Interviewer: The starting design is a 94-residue minibinder against the CSON011531 protein from Culicoides, or possibly one domain of it.

Target: MSFKPDVHELVLAKTVDLVLERIETSCNADPNYQLTSRDLLELHSLLGVVTFRALEILDSSVIRYYTCENRAPIIWVEGIQNKPYLFYAGCNNCPCPSFKFNVKQHKTQFTCKHNLASRVAIALKKELIIEVSLPEYKKFLLQIEQSAEET

Starting binder: DEELLEEIKKFLKILEGMINSEEKYEDMSTDELEDIYIQLKGISKIIKIMLNELKDIDSEEAKELKRKLEELLKTNKEKIKEIKEILEEREEEQ

Folding the sequences together gives this model.
């Protein structure tokens, strides 16, 4: 069954947001909160097998959250051969091949495992927050722009 | 606890369908196998989460779910091993 991205994508995006907000609220109320089978079943019902892959990334990788003053935060997730994937926090975007192929081109997935893992990490307060200088932040911006041109 | 058991039953059915399906991994591309490998490792973590959620529940229903989850975890680990061996063999042939 094919998806109709205009309406279904908007409803799906909002529903995913609500699930993640509930997880974040639970984590705020209990700093020892861990993902439950209910959390994962809900994410799976919305996003399918990407949920399982994102959980593996969340558990096996350190997700970095780079900040610089009042600028948009940048997510850093380990990719192939220790090369990072960088993208803006809060945006449904990633330079990985799965995002280009499955999300943007074929529209068979709402998001990739890297982006989902980052959003779950942020909800659980598991991201490693790193303040960087403006010059270092600008180097990250250049990497994001170069990744977009290569895809 | 009744809501928890019903949720675990739903998830167990989904995972049984995915893990017990016949797969010819040797016919898949290396990229497909790597995706499935990561997916199955994630599934192992989910099964362990469910086992942990059931650990202090003594009902007969919970005991049966624990047994099924433990069997499913064993099957899942066997599939992970099978895929890992194929990926390693392909890497050695490069």
């Amino acid at each position: 069954m094919s998806f109709k991205p205009d309406v279904h994508e908007l409803v799906l995006a909002k529903t995913v947001d609500l699930v993640l907000e509930r997880i974040e609220t639970s984590c705020n109320a209990d700093p020892n909160y861990q993902l439950t089978s209910r959390d994962l079943l809900e994410l799976h019902s919305l996003l399918g097998v990407v949920t399982f892959r994102a959980l593996e990334i969340l558990d096996s990788s350190v997700i970095r959250y780079y900040t610089c003053e009042n600028r948009a935060p940048i997510i850093w997730v380990e990719g192939i051969q220790n090369k990072p994937y960088l993208f803006y926090a809060g945006c449904n975007n990633c330079p990985c091949p799965s995002f280009k192929f499955n999300v943007k081109q074929h529209k068979t997935q709402f998001t990739c495992k890297h982006n989902l893992a980052s959003r779950v990490a942020i909800a659980l307060k598991k991201e490693l927050i790193i303040e960087v200088s403006l010059p270092e932040y600008k180097k990250f911006l250049l990497q994001i722009e170069q990744s977009a041109e290569e895809t | 606890d009744e809501e928890l058991l019903e949720e675990i039953k739903k998830f167990l059915k989904i995972l049984e369908g995915m893990i017990n399906s016949e797969e010819k991994y040797e016919d898949m591309s290396t990229d497909e196998l790597e995706d499935i490998y990561i997916q199955l490792k994630g599934i192992s973590k989910i099964i362990k989460i469910m086992l942990n959620e059931l650990k202090d529940i003594d009902s007969e229903e919970a005991k049966e779910l624990k047994r099924k989850l433990e069997e499913l975890l064993k099957t899942n680990k066997e599939k992970i091993k099978e895929i890992k061996e194929i990926l390693e063999e392909r890497e050695e042939e490069q």

How does it sit?

Designer: Two binder helices meet a mostly helical surface. The binder's F11, L15, M18, I43 and I46 surround the target's F52, with F11 and I46 also reaching the target's L40. Nearby, binder E7 forms a salt bridge with target R38, binder K41 and K45 pair with target E56, K45 also pairs with target D59, and binder E53 hydrogen-bonds to target S37. These structures are computed rather than measured, so every binding effect is a prediction.

Interviewer: What does L15Q/Q39A/I46V do to the binder?

Designer: It is predicted to weaken binding. Polar Q15 leaves the target's F52, and A39 cannot make the hydrogen bond to target R53. V46 trades the target's L55 for L41. Thinner cover around F52 may be the cost.

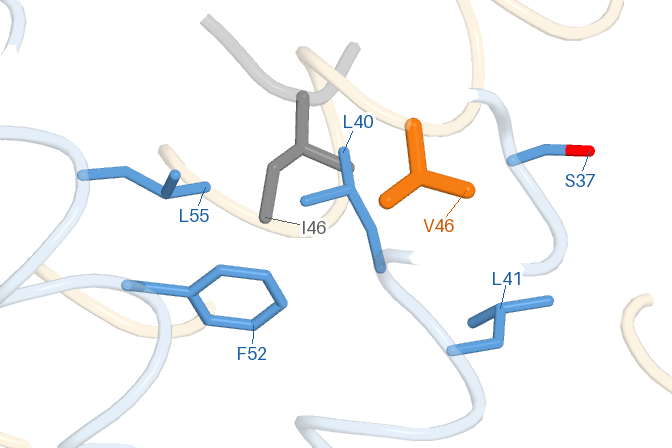
Binder I46V near target L40, L41, F52 and L55, with the old side chain gray, the new one orange and target residues blue. These views use one predicted model apiece and draw its polar contacts as dashes; the text counts only contacts that most of the models share.

Interviewer: And L4V/F11P/I46V?

Designer: Predicted binding is about the same, so the starting design remains the current lead. The pose shifts, and of the phenylalanine's partners P11 keeps only target L41. Binder I38 gains the target's V49 and F52, which may compensate.

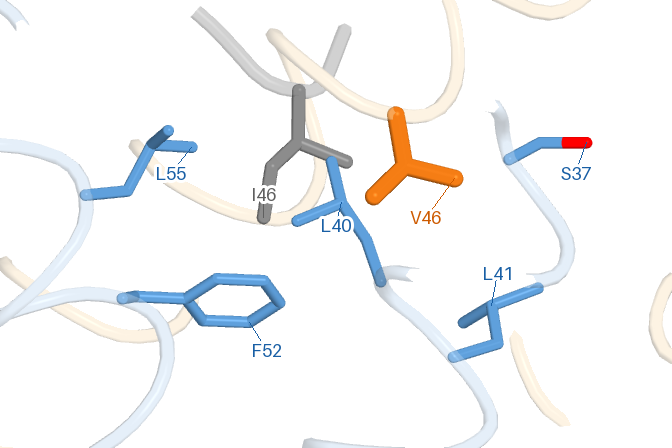
Binder I46V beside target S37, L40, L41, F52 and L55.

Interviewer: How does D1S/K10G/F11L fare?

Designer: This mutant is predicted to weaken binding greatly. G10 gives up the target's L41, and L11 lies against target S37 and L41, away from F52. The binder's L15 and M18 also lose F52, suggesting that the first helix slips off that ring.

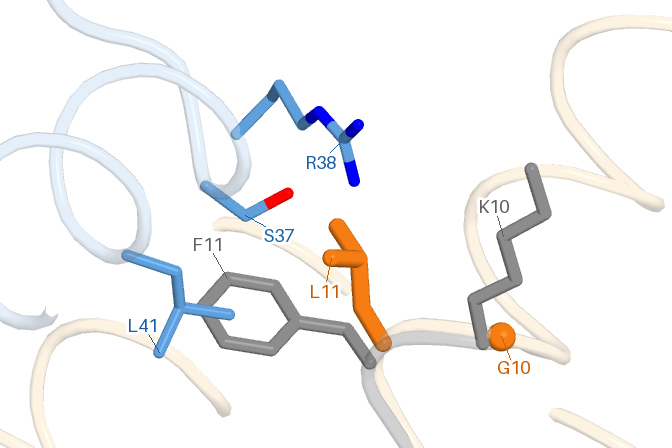
Binder F11L and K10G near target S37, R38 and L41, with the old binder laid onto the new pose.

Interviewer: What about I46V/I49Y/M50I?

Designer: A large weakening of binding is predicted. V46 loses the target's L55, bulky Y49 moves from target T36 to L40, and I50 only grazes target S37, where methionine rested. Since I46V also appeared in a neutral mutant, the other replacements are likelier culprits.

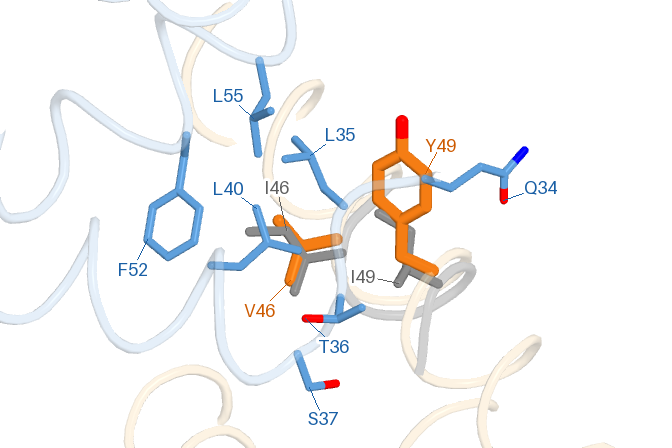
Binder I46V and I49Y near target T36, S37, L40, F52 and L55.

Interviewer: Suppose we take F11Y/K41R/E53G.

Designer: That is predicted to weaken binding. R41 keeps the salt bridge to target E56, but G53 loses the hydrogen bonds to target S37. The pose shifts, and Y11 leaves the target's L40 and F52 for S37 and R38. Its hydroxyl may be a poor fit for the nonpolar patch.

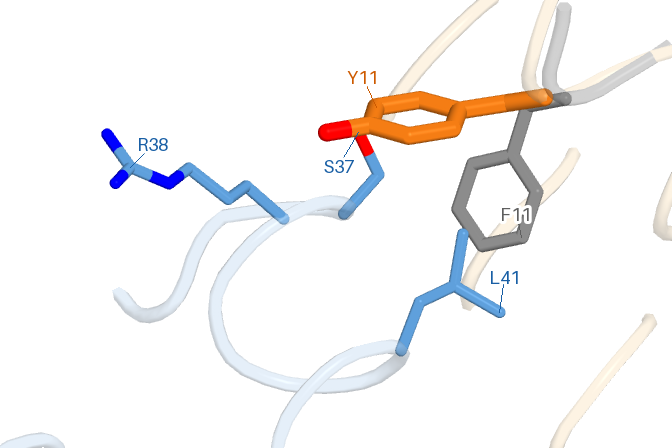
Binder F11Y near target S37, R38 and L41, with the old binder laid onto the new pose.

Interviewer: And L4F/F11Y/E53D?

Designer: Binding is predicted to weaken sharply. No reliable bound arrangement emerges, so new contacts cannot explain it. The replacements do alter residues that touched the target's F52 and S37.

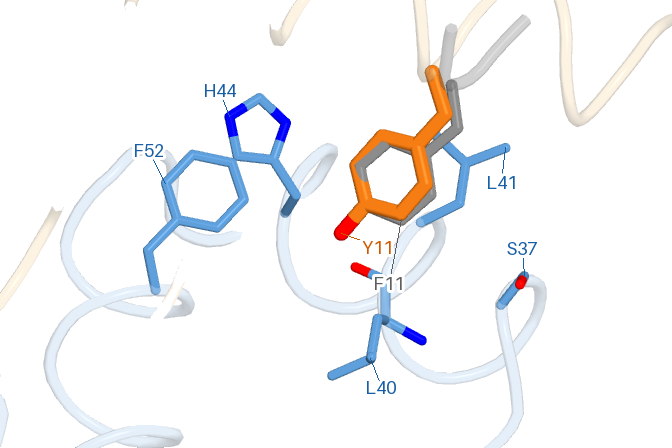
Binder F11Y with target S37, L40, L41, H44 and F52.

Interviewer: What happens with E7Q/I14F/I46D?

Designer: It is predicted to weaken binding severely, and its placement is again uncertain. Q7 removes the charge facing target R38, and F14 adds bulk by target H44. D46 would bring a charge among the target's L40, F52 and L55, a plausible penalty because burying a carboxylate is costly.

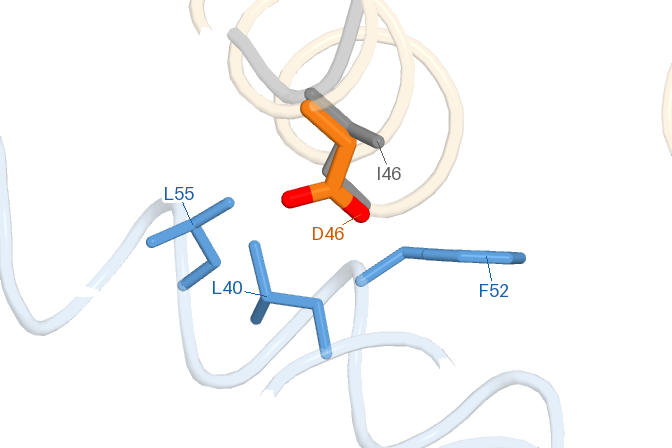
Binder I46D near target L40, F52 and L55, with the mutant laid onto the earlier design's pose.

Interviewer: What comes of E7N/K10G/I43M?

Designer: This is predicted to strengthen binding and becomes the current lead. N7 gives up the salt bridge to target R38 and touches target L41, which G10 vacates. M43 stays against the target's F52. Binder F11 gains target H44, while binder E34 and I38 reach target I80. The broader footprint may help, though no single replacement can take the credit.

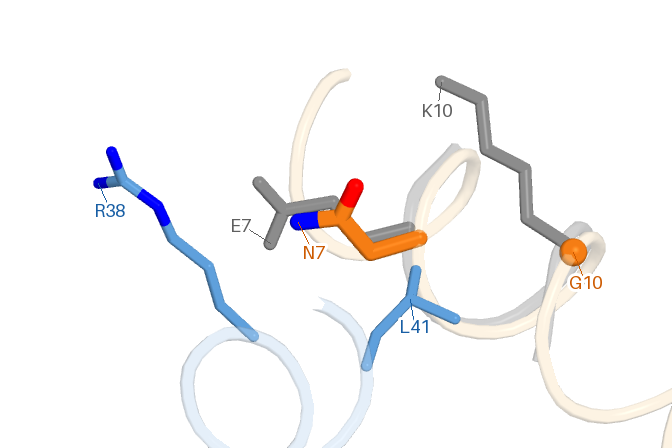
Binder E7N and K10G beside target R38 and L41.

Interviewer: From that lead, what does F11L/S21E/Q39G do?

Designer: It leaves predicted binding essentially unchanged, and the lead stays. L11 keeps the target's L40 and L41, adds S37, and loses H44 and F52, though binder I14 picks up F52. G39 drops the hydrogen bond to target R53, which thus looks dispensable. Binder position 21 makes no lasting contact either way.

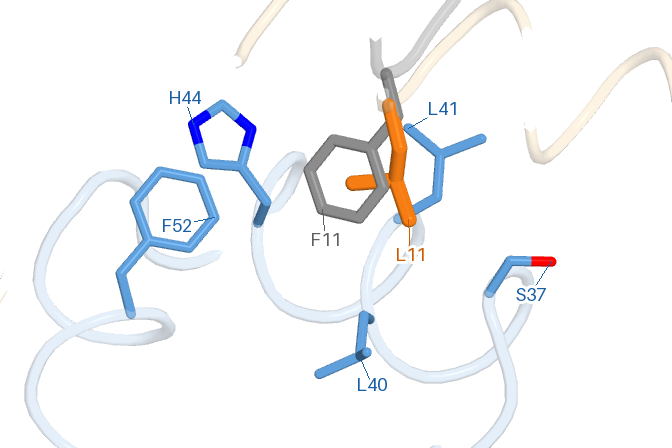
Binder F11L among target S37, L40, L41, H44 and F52.

Interviewer: And L4P/F11I/L15S?

Designer: The mutant is predicted to weaken binding markedly. I11 touches the same target residues that leucine just did, but small, polar S15 abandons the target's F52, and binder K41 loses its salt bridge to target E56. Losing the leucine at position 15 may matter, and P4 could also disturb the helix.

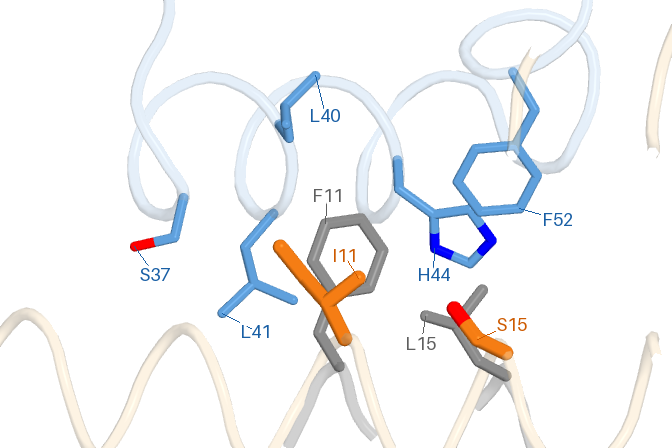
Binder F11I and L15S near target L40, L41, H44 and F52.

Interviewer: How about N7D/E34Y/E53S?

Designer: Here binding is predicted to weaken a great deal. D7 moves from target L41 to R38. Y34 keeps target I80 but loses the glutamate's hydrogen bond to target Q81. S53 no longer reaches target S37, and the binder's I49 and M50 detach too, so that end of the helix may have lost an anchor.

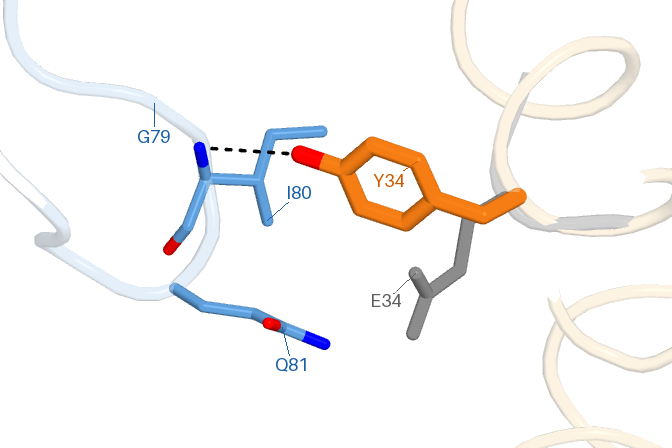
Binder E34Y beside target G79, I80 and Q81.

Interviewer: What about F11L/Q39G/I46A?

Designer: It is predicted to strengthen binding, making it the current lead. L11 touches the target's S37, L40 and F52, G39 only brushes target F52 and R53, and A46 retains just F52. Binder M18 gains target H44, and binder I49 gains target L35. Smaller side chains may let the helices settle closer. F11L/Q39G was neutral alongside S21E, which points toward I46A without fully isolating it.

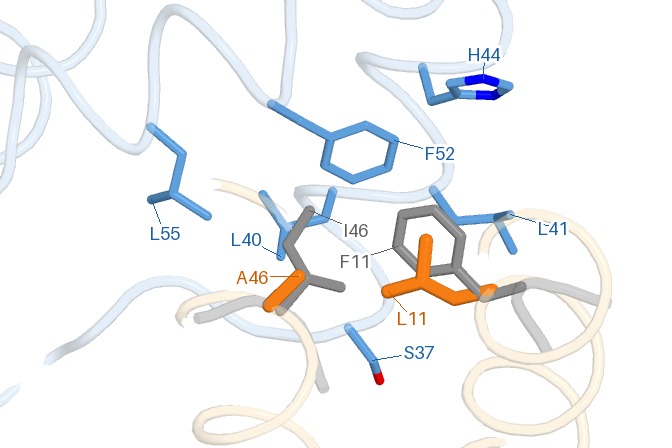
Binder F11L and I46A around target L40, L41, F52 and L55.

Interviewer: On that background, what does N7S/I38A/K41R do?

Designer: Little changes in predicted binding, so it is not carried forward. S7 swaps target L41 for S37, and A38 largely withdraws from target R53, E56 and I80. R41 preserves the salt bridge to target E56, while binder K45 loses its own. The contacts do not explain why those losses cost so little.

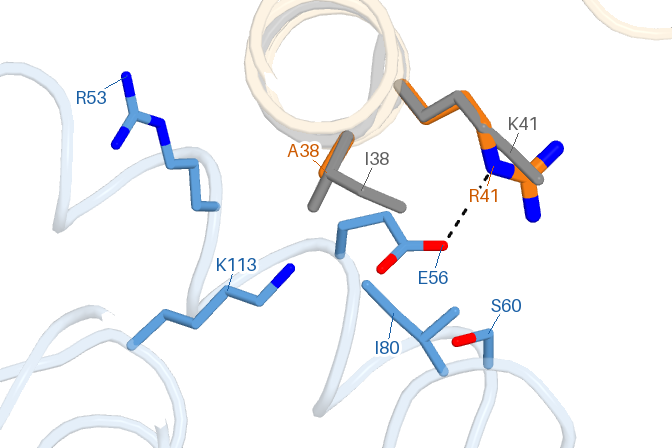
Binder I38A and K41R near target R53, E56, I80 and K113.

Interviewer: And L15I/G42A/E53D?

Designer: Those replacements are predicted to weaken binding substantially. Yet I15 still touches target F52, and D53 still hydrogen-bonds to target S37. A42 adds a methyl against F52, while binder M18 loses target H44 and binder I38 loses target R53. Crowding or the shorter acid might displace the helices, but the cause is unclear.

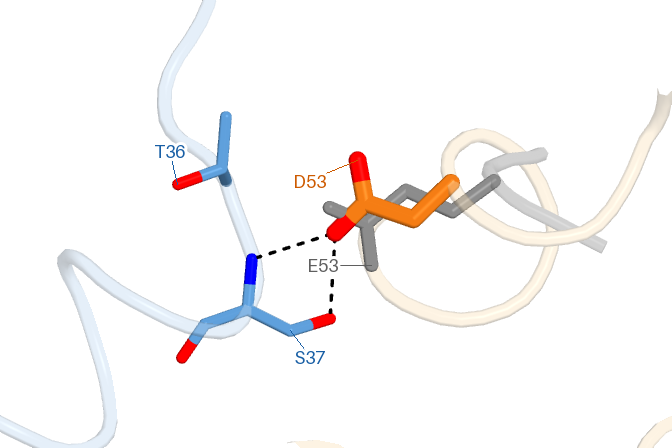
Binder E53D beside target T36 and S37.

Interviewer: What does I14L/D35I/E53P give?

Designer: It is predicted to weaken binding heavily, with no dependable pose to inspect. The original residues met the target's H44, R53 and S37, respectively. Proline cannot make glutamate's side-chain hydrogen bonds and may bend the helix.

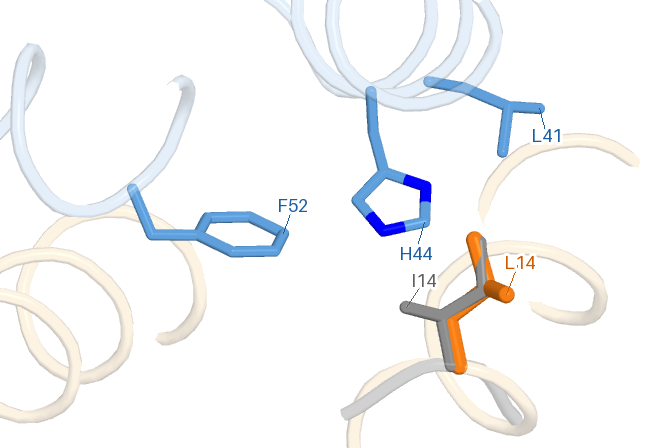
Binder I14L near target L41, H44 and F52, with the mutant laid onto the earlier design's pose.

Interviewer: Which design is best overall?

Designer: The one carrying E7N/K10G/F11L/Q39G/I43M/I46A. It has a confidently modeled interface and is predicted to bind far more strongly than the start.

Its sequence: DEELLENIKGLLKILEGMINSEEKYEDMSTDELEDIYIGLKGMSKAIKIMLNELKDIDSEEAKELKRKLEELLKTNKEKIKEIKEILEEREEEQ

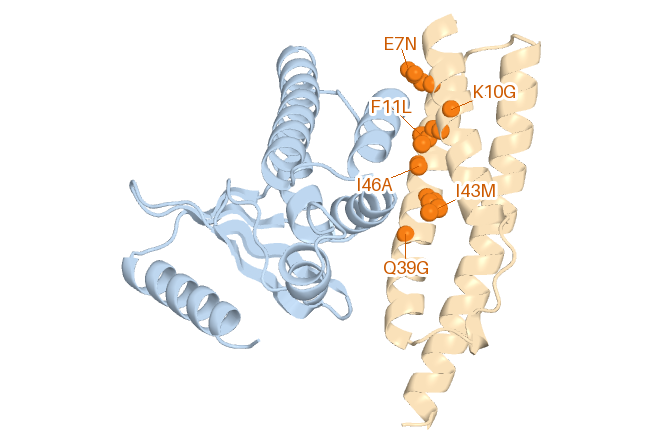
The final complex, with the target pale blue, the binder pale orange and side chains that differ from the start as orange spheres.

Interviewer: So what does this target want from a binder?

Designer: The predictions favor a nonpolar cradle for the target's F52, built from binder L11, L15, M18, M43 and A46, with I14 against target H44. Bigger is not necessarily better: the best design has alanine at 46 and glycine at 39 and 42. Around that core, they favor positive residues at binder 41 and 45 facing target E56 and D59, a glutamate at 53 hydrogen-bonding to target S37, and I49 against target L35 and T36.

They disfavor polar residues at binder 15, tyrosine at 11 or 49, a charge at 46, and replacing E53. Those warnings remain inferences, because every mutant combines several replacements.